User: How can a binder cover a helical surface where greasy aromatic rings lie among charged side chains that favor water? The target is the flagellar protein FliJ from a Gammaproteobacteria bacterium, and the binder is an 80-residue minibinder.

Target: MNTSDRFKPVLKVAENREASAARKFGKSRKQQHEEEAKLKDLRNYHAEYLARFNQSASVGISASQLREYQAFIKKLETAIYEQEEVVRQSQQNTSEHKQKWTQKHIRTQSMDKAMGRIVATEQKQRDVQEQKMSDEIAQRISRSTH

Starting binder: MSEEKVKKLVSSLYEEVEENGKVDADAIRKRLKSYTVSELMEIALLLMTDPSSGVSPSERRQLISIIKSAAKEKMKEAAQ

Backbone model:
């Protein structure tokens, strides 16, 4: 069993760990994008609702209607504040998974290079041995012919 | 007050979309006619903030659009 055969399972484990980390990173990015979309929707809704409030106020509204508008504006602002925190947490989570994937990628790349050197050395050794055997066979044939 | 009513409707909308495999705007608009502007606004907010949505992001956006449109229509009718 040559050196490259013993190294292959270690390289495969590194490759599998990198693939797993890549999937976790991708999943975290998808979740982050979904949370960012929710925040964008909330901010748009808040802007739309304020526009409707200003229009209604300009033509006159009751004190009861005013209180209702203001209460819902507060609900929207609270929802935005909370969603901003959710987005920040999802961004941090994505960054952490990206760092983990990057570490695994660098390790796999290093092991790929090491494997390449091992394989190249083994091929060179086989080439040298094959040339030696061919020379020896040719010498034996030359001596044994009459 | 009508928080439970709003939650029930949102759950029902998720179920309808799942059963149909799509968002049926006309059927949903018909169901929304009995809701006040205030209730429709609460429904839209709940859809925007629900962490465990029973529908795809695309379906969620379609539902929000339909509900906002229904609320806008009711506000126009009240202003006339």
């Amino acid at each position: 069993m040559n050196t490259s055969d013993r190294f292959k399972p270690v390289l495969k484990v590194a490759e599998n760990r990198e693939a797993s980390a890549a999937r976790k990173f991708g999943k975290s990015r998808k979740q982050q994008h979904e949370e960012e979309a929710k925040l964008k929707d909330l901010r748009n809704y808040h802007a739309e609702y304020l526009a409707r409030f200003n229009q209604s106020a300009s033509v006159g509204i009751s004190a009861s209607q005013l209180r209702e508008y203001q209460a819902f504006i507060k609900k929207l602002e609270t929802a935005i504040y909370e969603q901003e925190e959710v987005v920040r947490q999802s961004q941090q989570n994505t960054s952490e998974h990206k760092q983990k994937w990057t570490q695994k990628h660098i390790r796999t790349q290093s092991m790929d290079k090491a494997m390449g050197r091992i394989v190249a050395t083994e091929q060179k050794q086989r080439d040298v041995q094959e040339q030696k055997m061919s020379d020896e066979i040719a010498q034996r044939i030359s001596r044994s012919t009459h | 007050m009508s928080e439970e009513k709003v939650k029930k409707l949102v759950s029902s909308l998720y179920e309808e979309v799942e059963e149909n495999g799509k968002v049926d705007a006309d059927a949903i608009r018909k169901r929304l006619k009995s809701y006040t502007v205030s209730e429709l606004m609460e429904i839209a907010l709940l859809l925007m903030t629900d962490p465990s949505s029973g529908v795809s992001p695309s379906e969620r956006r379609q539902l929000i659009s339909i509900i906002k449109s229904a609320a806008k229509e009711k506000m126009k009718e009240a202003a006339q």

Model: It has to bury nonpolar surface without leaving charges stranded. All structures and outcomes here are computed rather than measured, so real binding may differ. Each design is compared with the template, the best binder so far.

User: What does S12A/K68R/K72R do?

Model: In binder helix 4, K68 rests against target Y45 and pairs with target E48, while K72, like S12 in helix 1, has no lasting contact. The design comes out ahead in the prediction and becomes the template. R68 keeps both partners and adds a hydrogen bond to target N44. R72 also pairs with E48, despite lying against the target's positive R52. Arginine's broad charged group probably suits this patch, though the mutations share the credit.

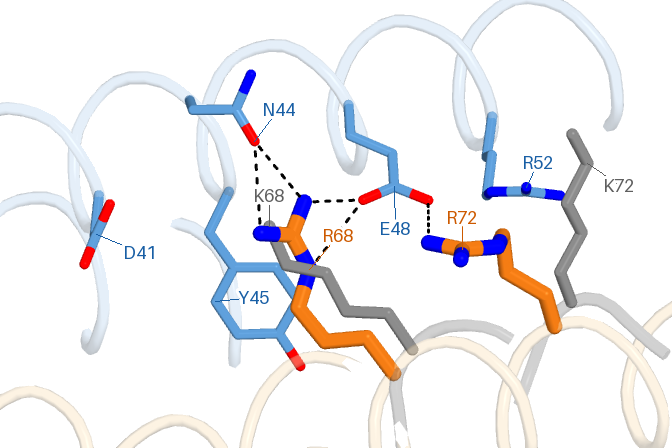
K68R/K72R beside target N44, Y45, E48 and R52, with old side chains gray, new ones orange and target residues blue. Throughout, dashed lines are the polar contacts of just the one model drawn; the text goes by what most predictions agree on, which may be fewer bonds.

User: And A44F/T49S/P57R?

Model: A44 and T49, in binder helix 3, touch target Y45 and L42 respectively, and P57 in helix 4 meets target E34. The predicted loss is large. No reliable bound arrangement emerges, so contacts cannot explain it, though phenylalanine may crowd Y45.

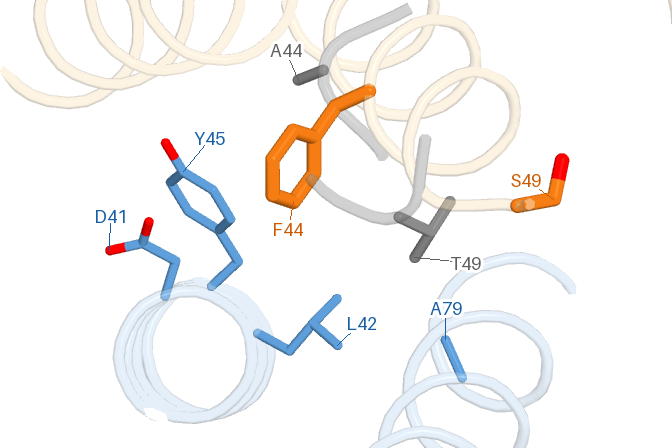
A44F/T49S near target L42 and Y45.

User: What about P57L/R72W?

Model: P57 touches target E34, and R72 meets target E48 and R52. The predicted effect is negative. L57 has no stable partner, W72 keeps only R52, and binder R68 loses its hydrogen bond to target N44. Giving up these polar interactions is a plausible cause.

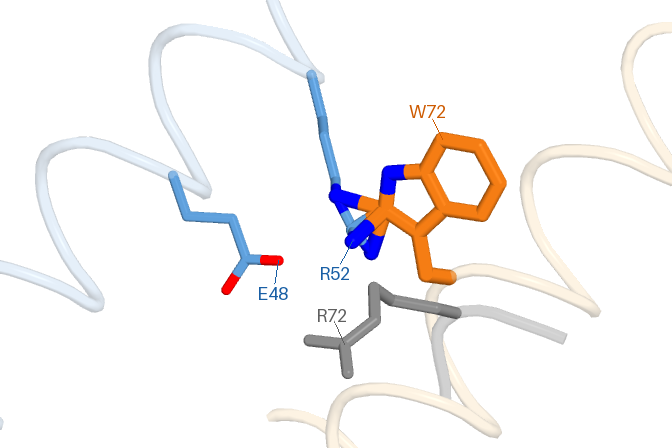
R72W with target E48 and R52.

User: How does S38F fare?

Model: S38, early in binder helix 3, makes no consistent contact. This mutation brings a predicted gain and is kept. F38 lies against target E68 and Y69, and binder M75 picks up target Y49. The ring probably extends the buried surface beyond serine's reach.

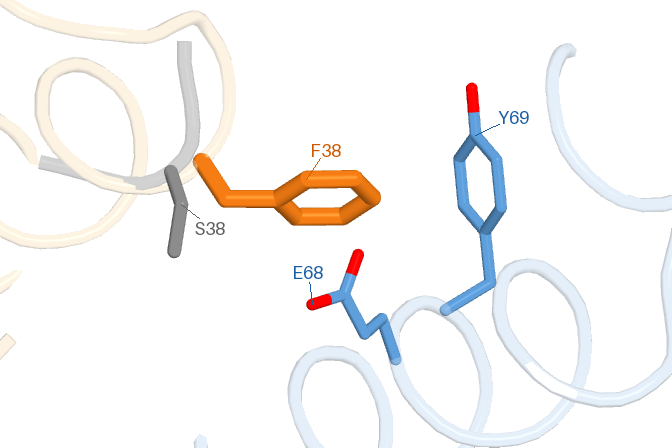
S38F beside target E68 and Y69.

User: What happens with T49V/P57F?

Model: T49 sits against target L42, while P57 now only grazes target E34. The pair comes out ahead in the prediction and joins the template. V49 keeps L42, F57 covers target E34, A37 and K38, and binder R61 gains a salt bridge to target D41. Better nonpolar packing at either position could be responsible, since even charged residues offer carbon stems to lean on.

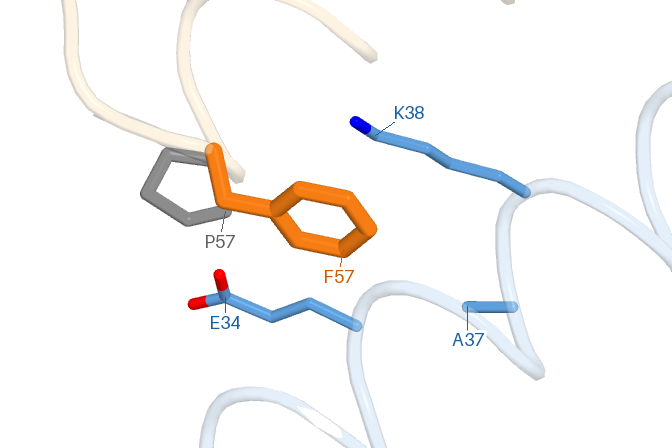
P57F with target E34, A37 and K38.

User: And V37F?

Model: V37, in binder helix 3, has no regular target partner. The design falls behind in the prediction. F37 reaches target Y69, but binder M75 loses target Y49, suggesting that the added ring disturbs existing packing.

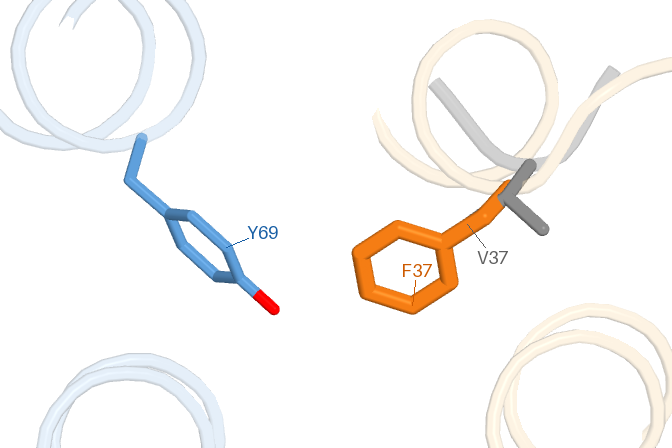
V37F near target Y69.

User: What about V37F/M41I?

Model: V37 is unengaged, whereas M41 nestles against target Y49 and F72 and makes a backbone hydrogen bond to target Y45. The predicted effect is neutral, so the template stays. I41 preserves those contacts and F37 now meets Y49, while binder M75 loses target Y49 and R52. Isoleucine seems to offset the cost of F37, perhaps by letting the ring settle differently.

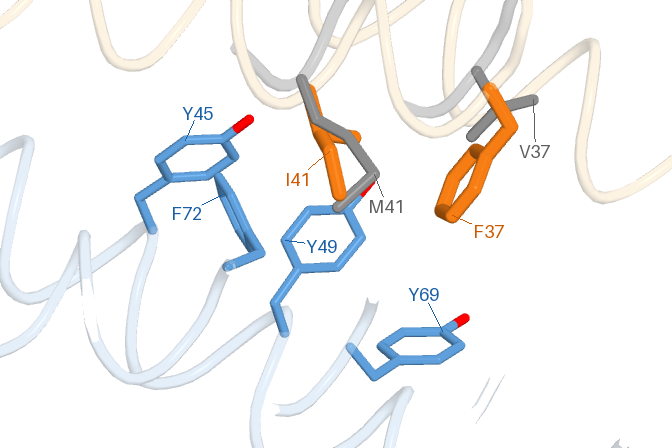
V37F/M41I among target Y45, Y49, Y69 and F72.

User: What does E42P do?

Model: E42, in binder helix 3, leans on target F72 and forms a salt bridge with target K75. The result is a predicted loss. P42 only brushes F72, the bridge disappears, and binder M75 leaves target Y49. Proline may also distort the helix, since it lacks a backbone amide hydrogen.

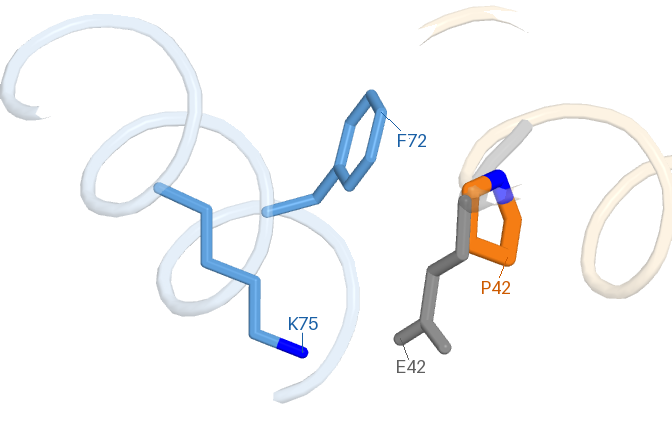
E42P beside target F72 and K75.

User: And E42F/A44L/R60D?

Model: E42 engages target F72 and K75, A44 touches target Y45, and R60 in binder helix 4 sits near the like charge of target K38. This design comes out far behind in the prediction. It has no dependable placement on the target, so a lost salt bridge and crowding by L44 are only guesses.

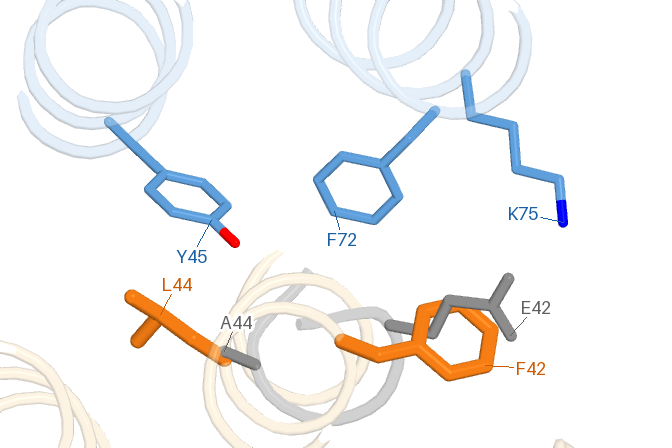
E42F/A44L with target Y45, F72 and K75.

User: How about F38L/A44L?

Model: F38 covers target E68 and Y69, and A44 meets target Y45. The predicted effect is strongly negative. L38 keeps only E68. L44 still touches Y45, but that ring gains packing with binder M41 and loses binder R68. The bulkier L44 may rearrange this central cluster, although its effect cannot be separated from losing F38.

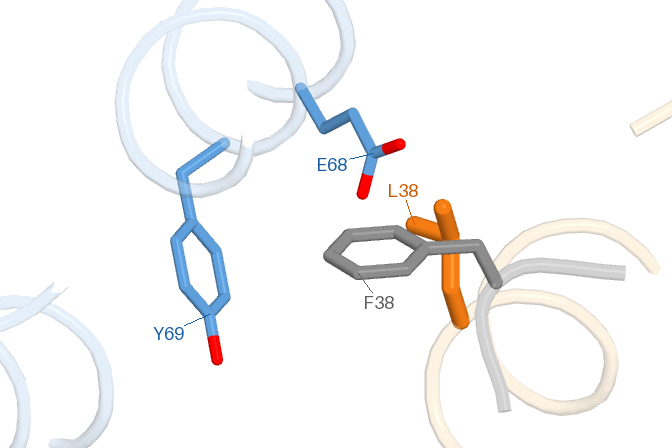
F38L beside target E68 and Y69.

User: What does R68K do?

Model: R68 lies along target Y45 and pairs with target E48. Restoring lysine gives a predicted loss. K68 retains Y45 but lacks the salt bridge here. Because both residues are positive, arginine's reach and shape probably matter beyond its charge.

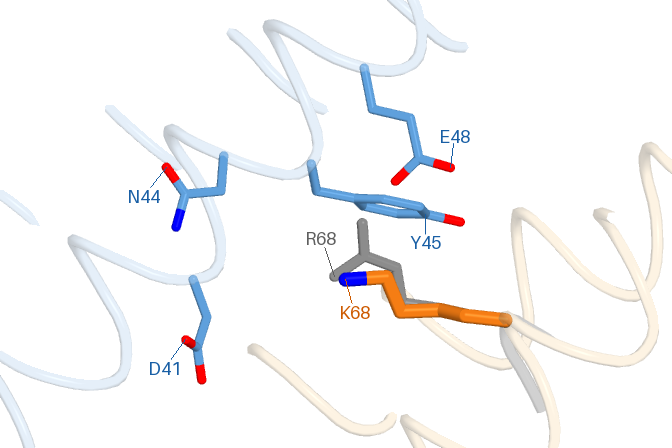
R68K near target N44, Y45 and E48.

User: And D50R?

Model: D50, in the binder loop after helix 3, just skims target K38. The prediction is essentially unchanged, and the template stands. R50 is equally marginal, probably too peripheral for the charge reversal to matter.

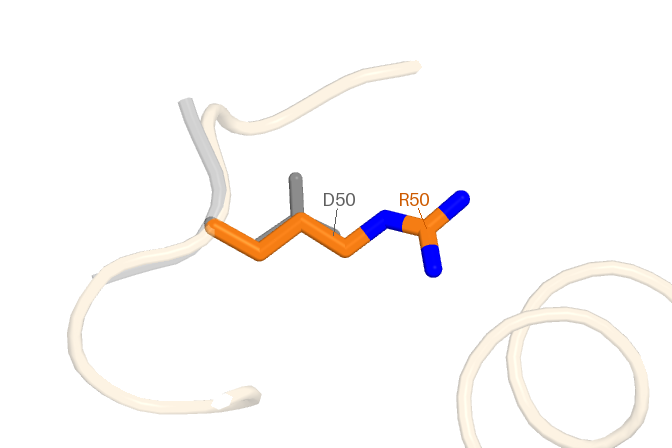
D50R, with no target residue near enough to draw.

User: What happens with L40A/E42A/R68M?

Model: L40 in binder helix 3 grazes target Y45, E42 meets target F72 and K75, and R68 meets target Y45 and E48. A large predicted loss follows. A40 loses contact, A42 hardly reaches F72, and M68 keeps only Y45, which binder A44 no longer touches. Removing the salt bridges probably contributes, along with looser packing.

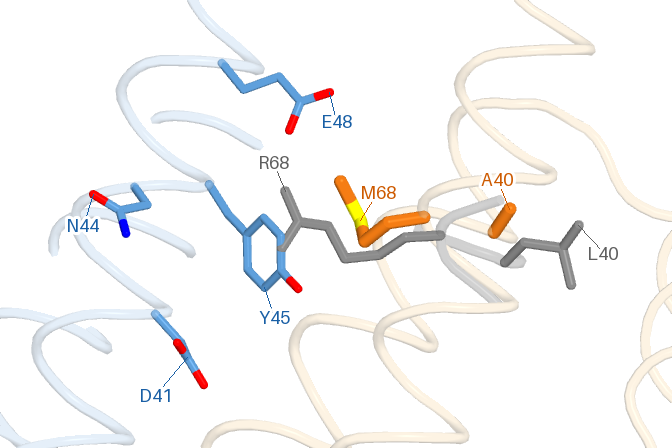
L40A/R68M near target Y45 and E48.

User: What about E42Y/R68F?

Model: E42 and R68 pair with target K75 and E48 respectively, each beside a target aromatic ring. The design lands far behind in the prediction. There is no trustworthy complex to inspect, but the result suggests that rings cannot replace both charges.

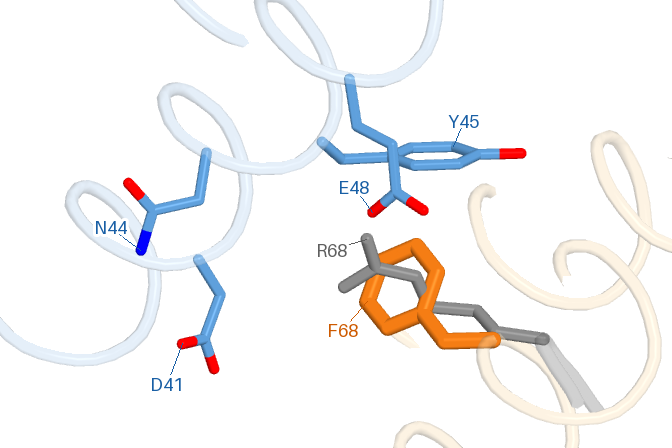
R68F with target N44, Y45 and E48.

User: And I28V?

Model: I28, in binder helix 2, makes no sustained target contact. The design comes out about level in the prediction and is not kept. V28 also stays off the interface, and the fold presumably tolerates the trim.

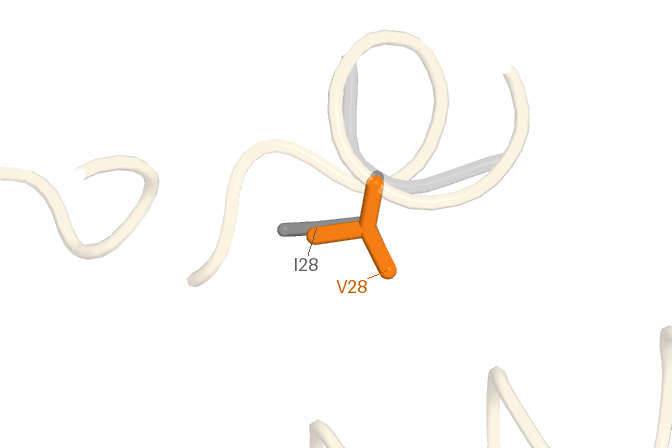
I28V, with no target residue within drawing range.

User: How does P51Q fare?

Model: P51, in the binder loop, lightly brushes target K38. There is no clear predicted gain or loss, so proline stays. Q51 makes the same faint contact, suggesting that little depends on this side chain.

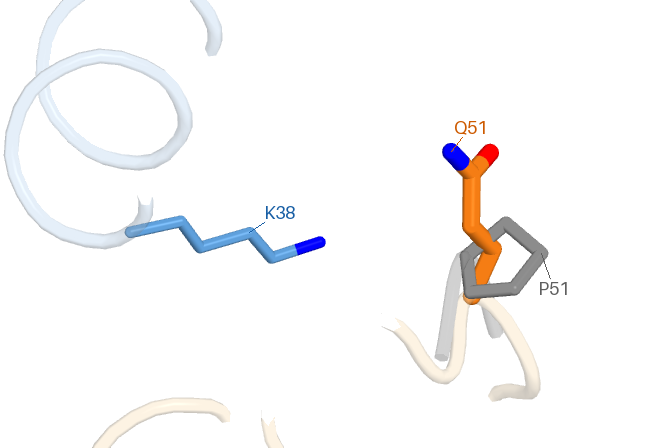
P51Q near target K38.

User: What does L40V/P51R do?

Model: L40 and P51 make only glancing contact with target Y45 and K38 respectively. The predicted effect is neutral, leaving the template in place. V40 has no steady partner. R51 pairs with target E35, hydrogen-bonds to target Q83 and rests on target V86. However, it lies near the positive K38, and binder V49 loses target L42, so benefits and costs may cancel.

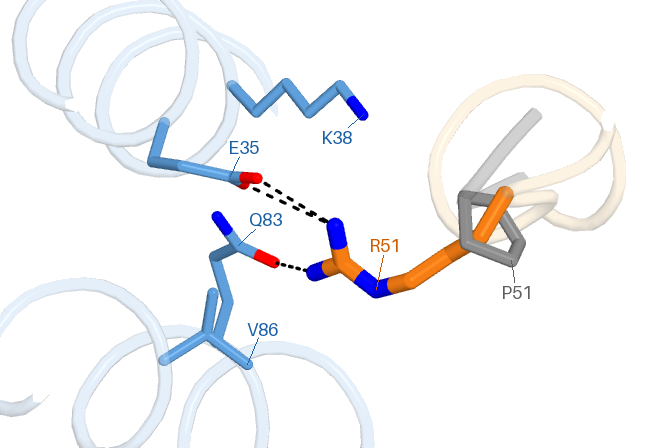
P51R among target E35, K38, Q83 and V86.

User: Which design is best overall, and what does this target want?

Model: The best carries S12A/S38F/T49V/P57F/K68R/K72R and comes out far ahead of the start in the prediction, with a confidently modelled interface.

Final binder: MSEEKVKKLVSALYEEVEENGKVDADAIRKRLKSYTVFELMEIALLLMVDPSSGVSFSERRQLISIIRSAAREKMKEAAQ

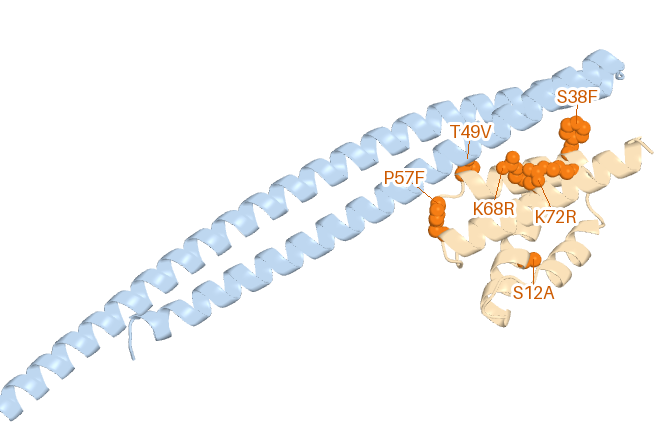
The whole final complex, with the target pale blue, the binder pale orange and side chains that differ from the start as orange spheres.

The predictions favor a nonpolar face on binder helix 3, where M41, A44, L45, M48 and V49 cover target L42, Y45, Y49, F72 and L76. Aromatic rings extend it at both ends, with F38 on target E68 and Y69, and F57, introduced together with V49, on target E34, A37 and K38.

Around that face they favor matched charges: binder E42 with target K75, binder R61 with target D41, and binder R68 and R72 with target E48. At binder position 68, arginine is preferred to lysine.

They disfavor removing the charges at binder positions 42, 68 and 72, placing proline at 42, or adding F37 alone. Binder position 44 is probably best kept small, although larger residues appear there only alongside other mutations. The changes tried at loop positions 50 and 51 offer no predicted advantage.